Designing a minibinder for the UPF0122 protein Dpep_1842

The binder covers a mostly helical surface of Dpep_1842, a UPF0122 protein from Dethiosulfovibrio, where aromatic and aliphatic side chains lie among several acidic ones. It meets this surface with two helices and is 63 residues long. All structures and binding effects here are computational predictions, not measurements.

Target sequence: MDANKLDRRFYIAGLYDLYGPVLTEKQRRIYEMHDLQDLSLSEISDELGISRQGISDQLQRARDRLDELENLLGFFERSAAWDGVYADVLRLVDLERDRLPSDFISEIRAILSEVD

Starting binder: RRRSRRFSTREERREYRKKIFRATVKLHALIIRYAKRIGGDPEQIAEMEARLALERGVLAQLQ

A model of the two together, with the target as the first chain:
Amino acid sequence: MDANKLDRRFYIAGLYDLYGPVLTEKQRRIYEMHDLQDLSLSEISDELGISRQGISDQLQRARDRLDELENLLGFFERSAAWDGVYADVLRLVDLERDRLPSDFISEIRAILSEVD
Amino acid sequence: RRRSRRFSTREERREYRKKIFRATVKLHALIIRYAKRIGGDPEQIAEMEARLALERGVLAQLQ
Repeated sequence: MDANKLDRRFYIAGLYDLYGPVLTEKQRRIYEMHDLQDLSLSEISDELGISRQGISDQLQRARDRLDELENLLGFFERSAAWDGVYADVLRLVDLERDRLPSDFISEIRAILSEVD
Repeated sequence: RRRSRRFSTREERREYRKKIFRATVKLHALIIRYAKRIGGDPEQIAEMEARLALERGVLAQLQ
């Protein structure tokens, strides 16, 4: 068993948790049945009445769409680093308090507090 | 304030990441306003605005 394939599965699952709503309803259902519930292509085919090749095609399209969005936005990767970004921004705001406009500082603090 | 946690449900993970996405989009919008305020490069500002529009479109789909 290739450790890189396991890492890839966890990575795609993370993208799905974030971007899943941009997929079609069919794609979400098939992805969840296969990758999250471990149903085989034959089991999904029997359940949904779609050919095994159709299921495989939809899985590939779903994974490709998730990858495409992350390549464009990089947001899943940024969210994983958020704790460091949060701390750095707060530290910089405190250091630069006298140089930054007070309304700008207030807005930054408000935005950061929404994540907690 | 620092947040690192393992989530027990997909809903909790998605909501947390969605909060971060929303905050990032708001920070990008704020940076653009500040860049305009200080007379920043119009071409760079236009690129930032185009990226922000893409981010907002995706965020709207995430609900």

Every edit is made in the binder, and each mutant is compared with the reference, the best design so far.

1. Is a mutant with alanine in place of Ser4 and leucine in place of Arg37 predicted to bind less well than the start? Ser4, in the opening loop, grazes target Asp83; Arg37, in the first helix, meets target Pro101 and pairs with Asp103. Result: No, it is predicted to bind about as well, and the reference stays. Neither new residue keeps a steady contact, suggesting that the old contacts are dispensable.

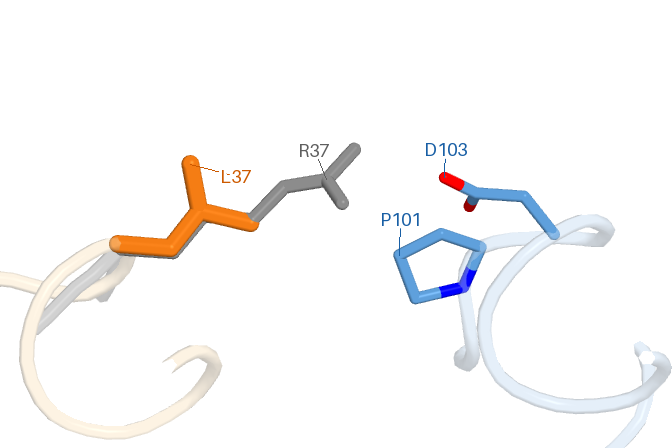
Leucine in place of Arg37 near target Pro101 and Asp103, with the old side chain gray, the new orange and the target blue. Only one of the repeated predictions is pictured each time, with dashes for its possible hydrogen bonds; only those that persist from model to model count as bonds in the text.

2. How do glutamine in place of Arg3 and valine in place of Ile20 alter recognition of the target? The loop's Arg3 forms a salt bridge with target Asp116, while first-helix Ile20 rests on target Ser79, Trp82 and Val115. Result: Predicted recognition improves, and this mutant becomes the reference. Gln3 loses the bridge, and Val20 lies against target Arg78, Ser79 and Trp82. The smaller valine may fit better, but either edit could be responsible.

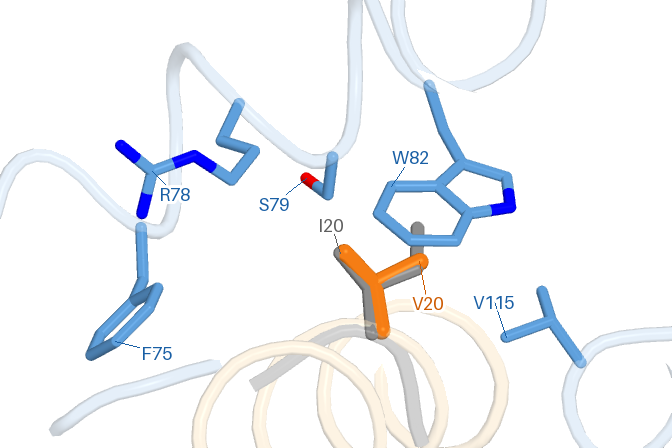
Valine in place of Ile20, with target Arg78, Ser79, Trp82 and Val115.

3. Can you tell whether phenylalanine in place of Tyr16 and glycine in place of Glu55 damage the interface? First-helix Tyr16 contacts target Trp82 and Val115; second-helix Glu55 contacts target Phe75. Result: Yes, binding is expected to suffer, so both edits are dropped. Phe16 keeps both partners, whereas Gly55 only brushes the target, and nearby contacts shift. Glycine may loosen the helix, though the missing tyrosine hydroxyl could also matter.

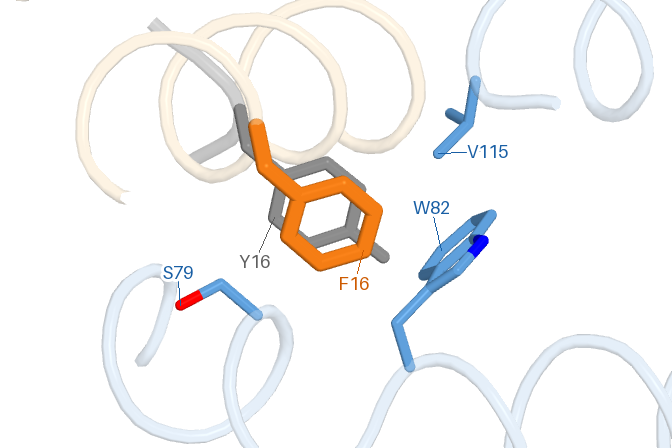
Phenylalanine in place of Tyr16, with target Ser79, Trp82 and Val115.

4. Is modelled binding weaker with isoleucine in place of Arg17 and glutamate in place of Lys26? In the first helix, Arg17 touches target Leu18, Phe76 and Ser79, while Lys26 touches target Ile111 and pairs with Glu114. Result: Yes, it is predicted to be weaker, and the reference stands. Ile17 retains those neighbours, but Glu26 puts a negative charge beside target Glu114. Trading attraction for repulsion is a plausible cause, although the edits are not separated.

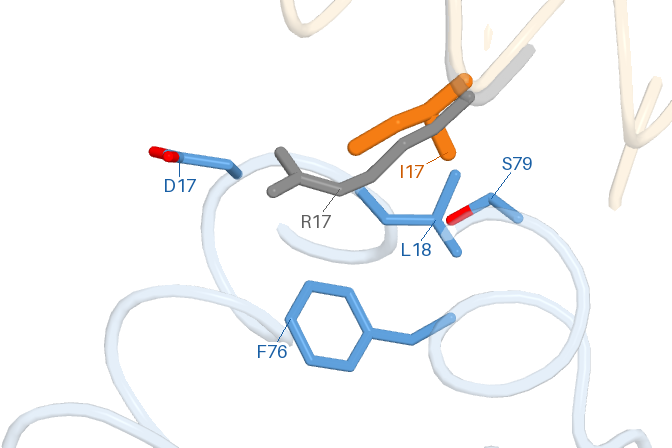
Isoleucine in place of Arg17, with target Leu18, Phe76 and Ser79.

5. How does valine in place of Lys18, a first-helix residue that only skims target Leu18, alter recognition? Result: Modelled recognition improves, and Val18 joins the reference. Valine removes a positive charge from a very basic stretch, but it touches target Leu18 just as lightly, so the contacts do not explain the gain.

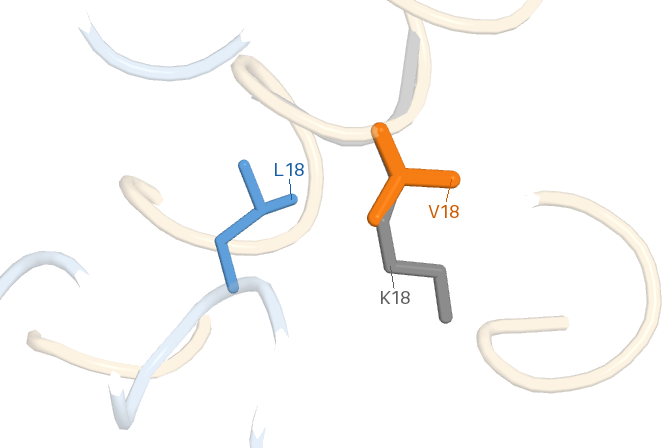
Valine in place of Lys18, beside target Leu18.

6. Would you expect isoleucine in place of Thr24 to damage the interface? This first-helix threonine sits against target Phe75 and Arg78. Result: No, predicted binding holds, and the reference keeps threonine. Ile24 additionally reaches target Trp82, while binder Val20 loses target Arg78. The gain and loss may offset each other.

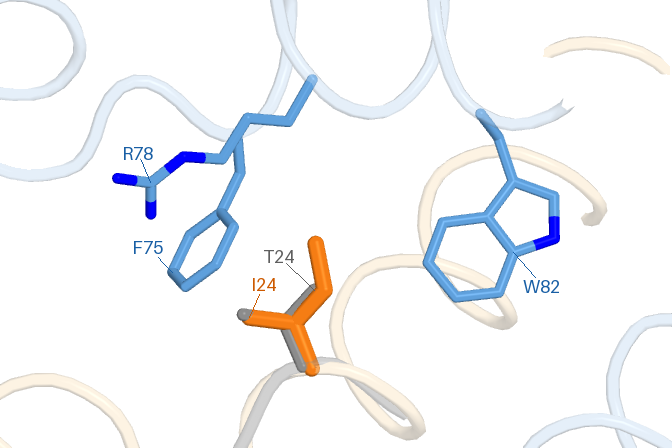
Isoleucine in place of Thr24, with target Phe75, Arg78 and Trp82.

7. Is a mutant with lysine in place of Arg10 and serine in place of Tyr16 expected to bind less well? First-helix Arg10 forms a salt bridge with target Asp17, and Tyr16 lies on target Trp82 and Val115. Result: Yes, far less well in the prediction, and neither edit is kept. Lys10 preserves the bridge, but little Ser16 has no lasting contact. The lost ring is the likelier cause, though this pair cannot establish that.

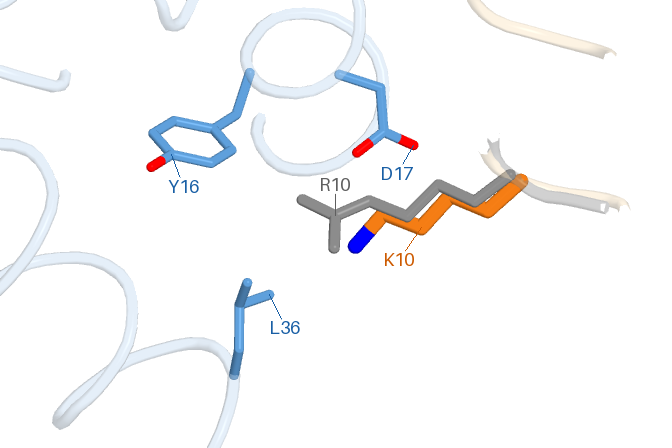
Lysine in place of Arg10, with the target's Tyr16, Asp17 and Leu36.

8. What happens to recognition with arginine in place of Gln3 and lysine in place of Val18? Gln3 makes only glancing contact with target Asp83, as Val18 does with target Leu18. Result: Computed recognition worsens, so Gln3 and Val18 remain. Arg3 finds no steady partner, and Lys18 hardly reaches the target. The contacts offer no explanation, but the outcome agrees with mutant 5's preference for valine.

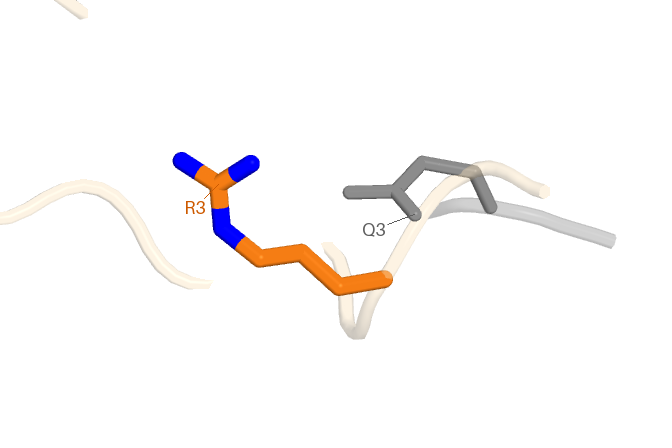
Arginine in place of Gln3, with the old binder laid onto the new pose and no target residue close enough to draw.

9. Can you say whether glutamine in place of Arg51 harms the interface? From the second helix, Arg51 hydrogen-bonds to the backbone of target Leu72 and Leu73. Result: No, binding is expected to hold; the reference is unchanged. Gln51 keeps the bond to target Leu72, and binder Val58 picks up target Tyr19. A neutral hydrogen-bond donor seems sufficient here.

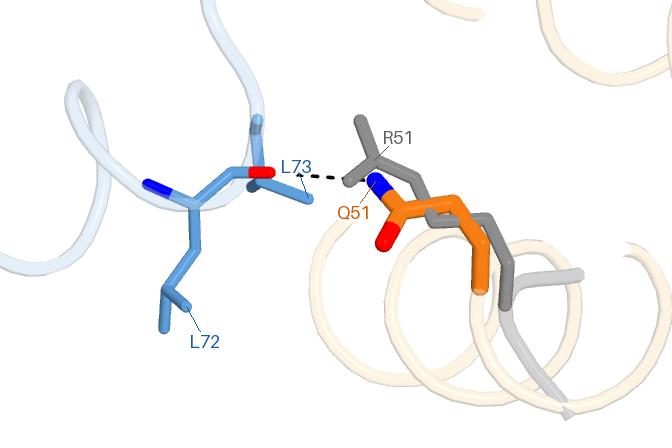
Glutamine in place of Arg51, with target Leu72 and Leu73.

10. Do lysine in place of Arg14 and arginine in place of Tyr16 weaken computed binding? First-helix Arg14 touches target Asp17 and hydrogen-bonds to its backbone; Tyr16 covers target Trp82 and Val115. Result: Yes, predicted binding weakens, and the mutant is set aside. Lys14 loses the hydrogen bond, while Arg16 exchanges the ring's packing for salt bridges with target Asp83 and Asp116. Charge pairs, which compete with water, may not repay lost hydrophobic contact.

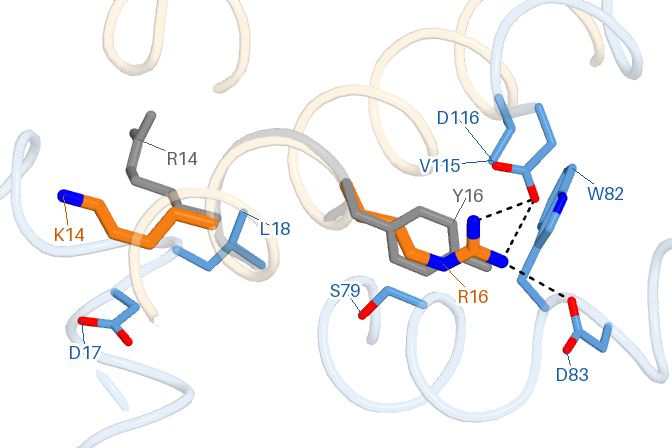
Arginine in place of Tyr16 and lysine in place of Arg14, with target Asp17, Trp82, Asp83, Val115 and Asp116.

11. How does leucine in place of Arg37, on its own, alter recognition? The arginine leans on target Pro101 and pairs with Asp103. Result: Predicted recognition is essentially unchanged, and Arg37 stays. Leu37 holds neither partner. As in mutant 1, this salt bridge at the edge of the interface appears to contribute little.

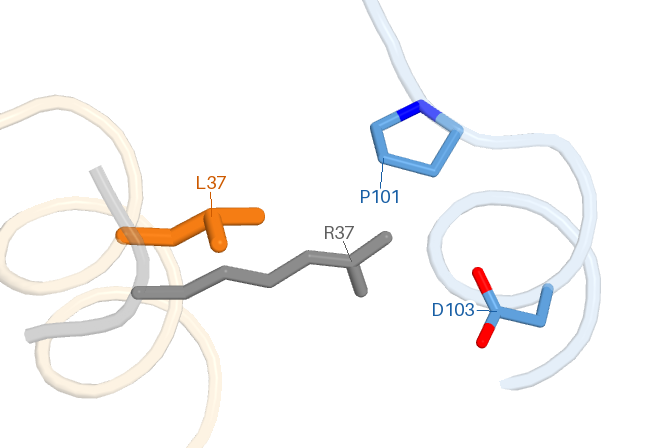
Leucine in place of Arg37, with target Pro101 and Asp103.

12. Would lysine in place of Arg14 alone damage the interface, given the arginine's hydrogen bond to the backbone of target Asp17? Result: No, modelled binding holds, and the reference stands. Lys14 still touches target Asp17 without that bond, which points to the Tyr16 edit as the likely problem in mutant 10.

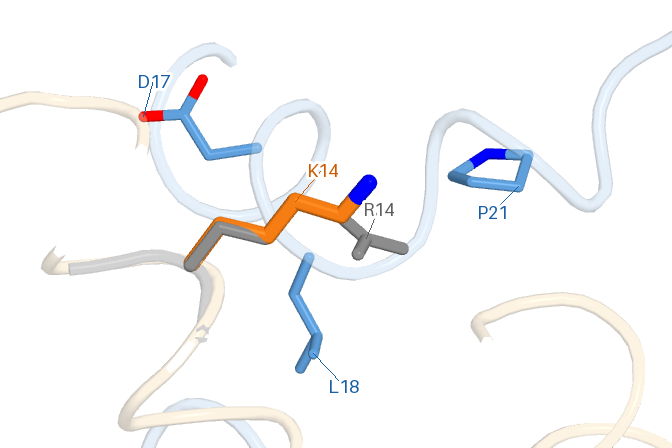
Lysine in place of Arg14, with target Asp17, Leu18 and Pro21.

13. Is a mutant with threonine in place of Phe21 expected to bind less well? This first-helix ring rests against target Leu73 and Phe75. Result: No, it is predicted to bind about as well, and is not carried forward. Thr21 still meets target Phe75, while several other contacts form or break. That repacking may compensate for the ring.

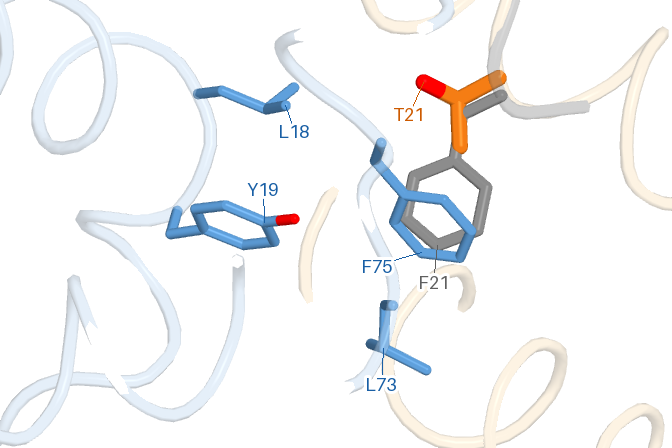
Threonine in place of Phe21, with target Leu18, Tyr19, Leu73 and Phe75.

14. How does recognition respond to leucine in place of Tyr16, the ring against target Trp82 and Val115? Result: Predicted recognition worsens greatly, so tyrosine stays. Leu16 loses target Trp82 and scarcely reaches Val115. This single edit suggests that hydrophobic character is not enough: the site probably needs the reach and flat face of a ring.

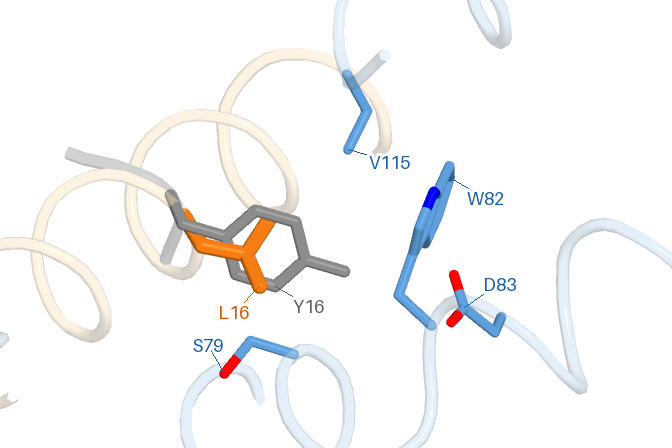
Leucine in place of Tyr16, with target Ser79, Trp82, Asp83 and Val115.

15. Can you tell whether alanine in place of Leu30 damages the interface? This first-helix leucine contacts target Phe104, Glu107 and Ile108. Result: No, it is expected to benefit binding, and Ala30 enters the reference. Alanine touches only target Glu107, while distant binder Arg13 gains a salt bridge with target Asp17. A small, helix-favoring residue may let the helix settle better, though the local contacts do not show why.

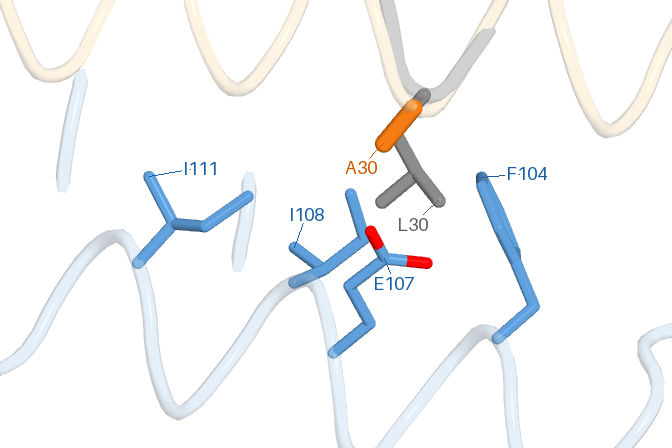
Alanine in place of Leu30, with target Phe104, Glu107, Ile108 and Ile111.

16. Is predicted binding poorer with asparagine in place of Tyr16 and tryptophan in place of Thr24? Tyr16 meets target Trp82 and Val115, and Thr24 meets target Phe75 and Arg78. Result: Yes, computed binding is poorer, and both edits are discarded. Asn16 has no stable contact, while Trp24 keeps threonine's partners and adds target Trp82. A ring at position 24 apparently does not make up for one lost at 16, although its own effect is untested.

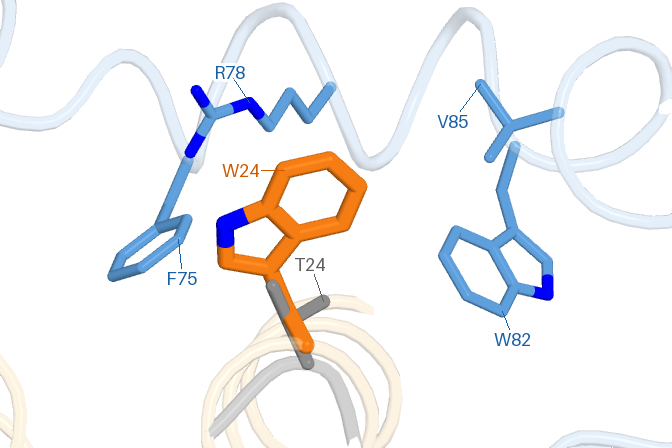
Tryptophan in place of Thr24, with target Phe75, Arg78, Trp82 and Val85.

17. How does glutamate in place of Ile31, a first-helix residue lightly touching target Phe104, alter recognition? Result: Predicted recognition worsens, and Ile31 is retained. Glu31 makes no steady contact, and binder Arg13 loses its bridge to target Asp17. A charge may be costly beside this hydrophobic patch, or may disturb the binder's own packing.

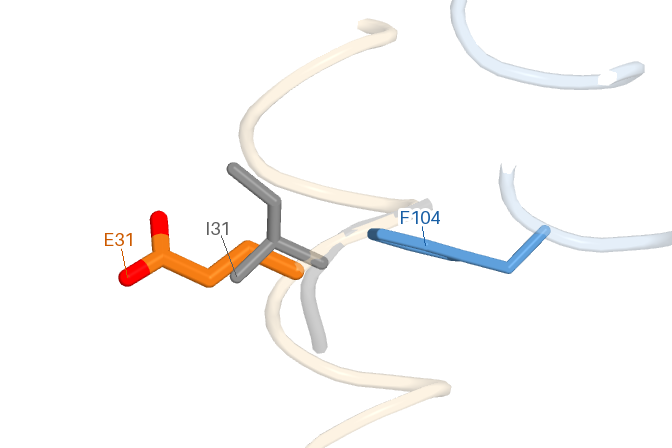
Glutamate in place of Ile31, beside target Phe104.

The best design overall is mutant 15, predicted to bind far better than the start, with a confidently modelled interface. It carries glutamine in place of Arg3, valine in place of both Lys18 and Ile20, and alanine in place of Leu30.

Final binder: RRQSRRFSTREERREYRVKVFRATVKLHAAIIRYAKRIGGDPEQIAEMEARLALERGVLAQLQ

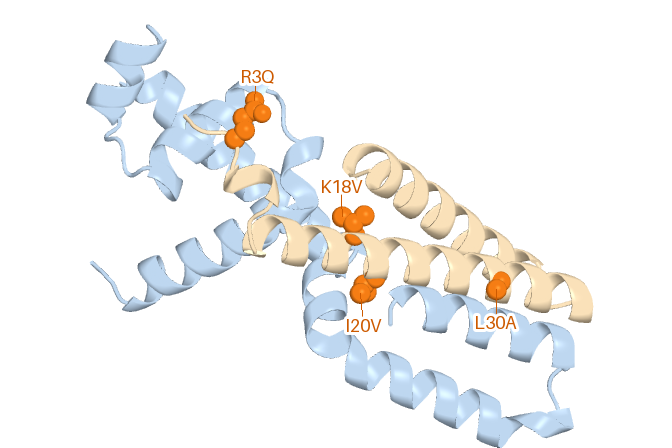
The final complex, with the target pale blue, the binder pale orange and side chains that differ from the start as orange spheres.

Above all, the predictions favor tyrosine at binder position 16, against target Trp82 and Val115. Every mutant replacing it fares worse, though only leucine is tested alone. They also favor small alanine at 30, valine over lysine at 18, and isoleucine over glutamate at 31. Val20 and Gln3 are favored as a pair. Lys26 beside target Glu114 and Glu55 against target Phe75 look worth keeping, on the evidence of paired edits. Binder Leu27, Tyr34, Leu54, Val58 and Leu62 supply further hydrophobic contact in the model, but are never edited.

Binder positions 14, 21, 24, 37 and 51 tolerate the single edits tried. The predictions argue against giving up the ring at 16, even for new salt bridges, and against an acidic side chain at 31. More tentatively, they disfavor glutamate at 26 and glycine at 55.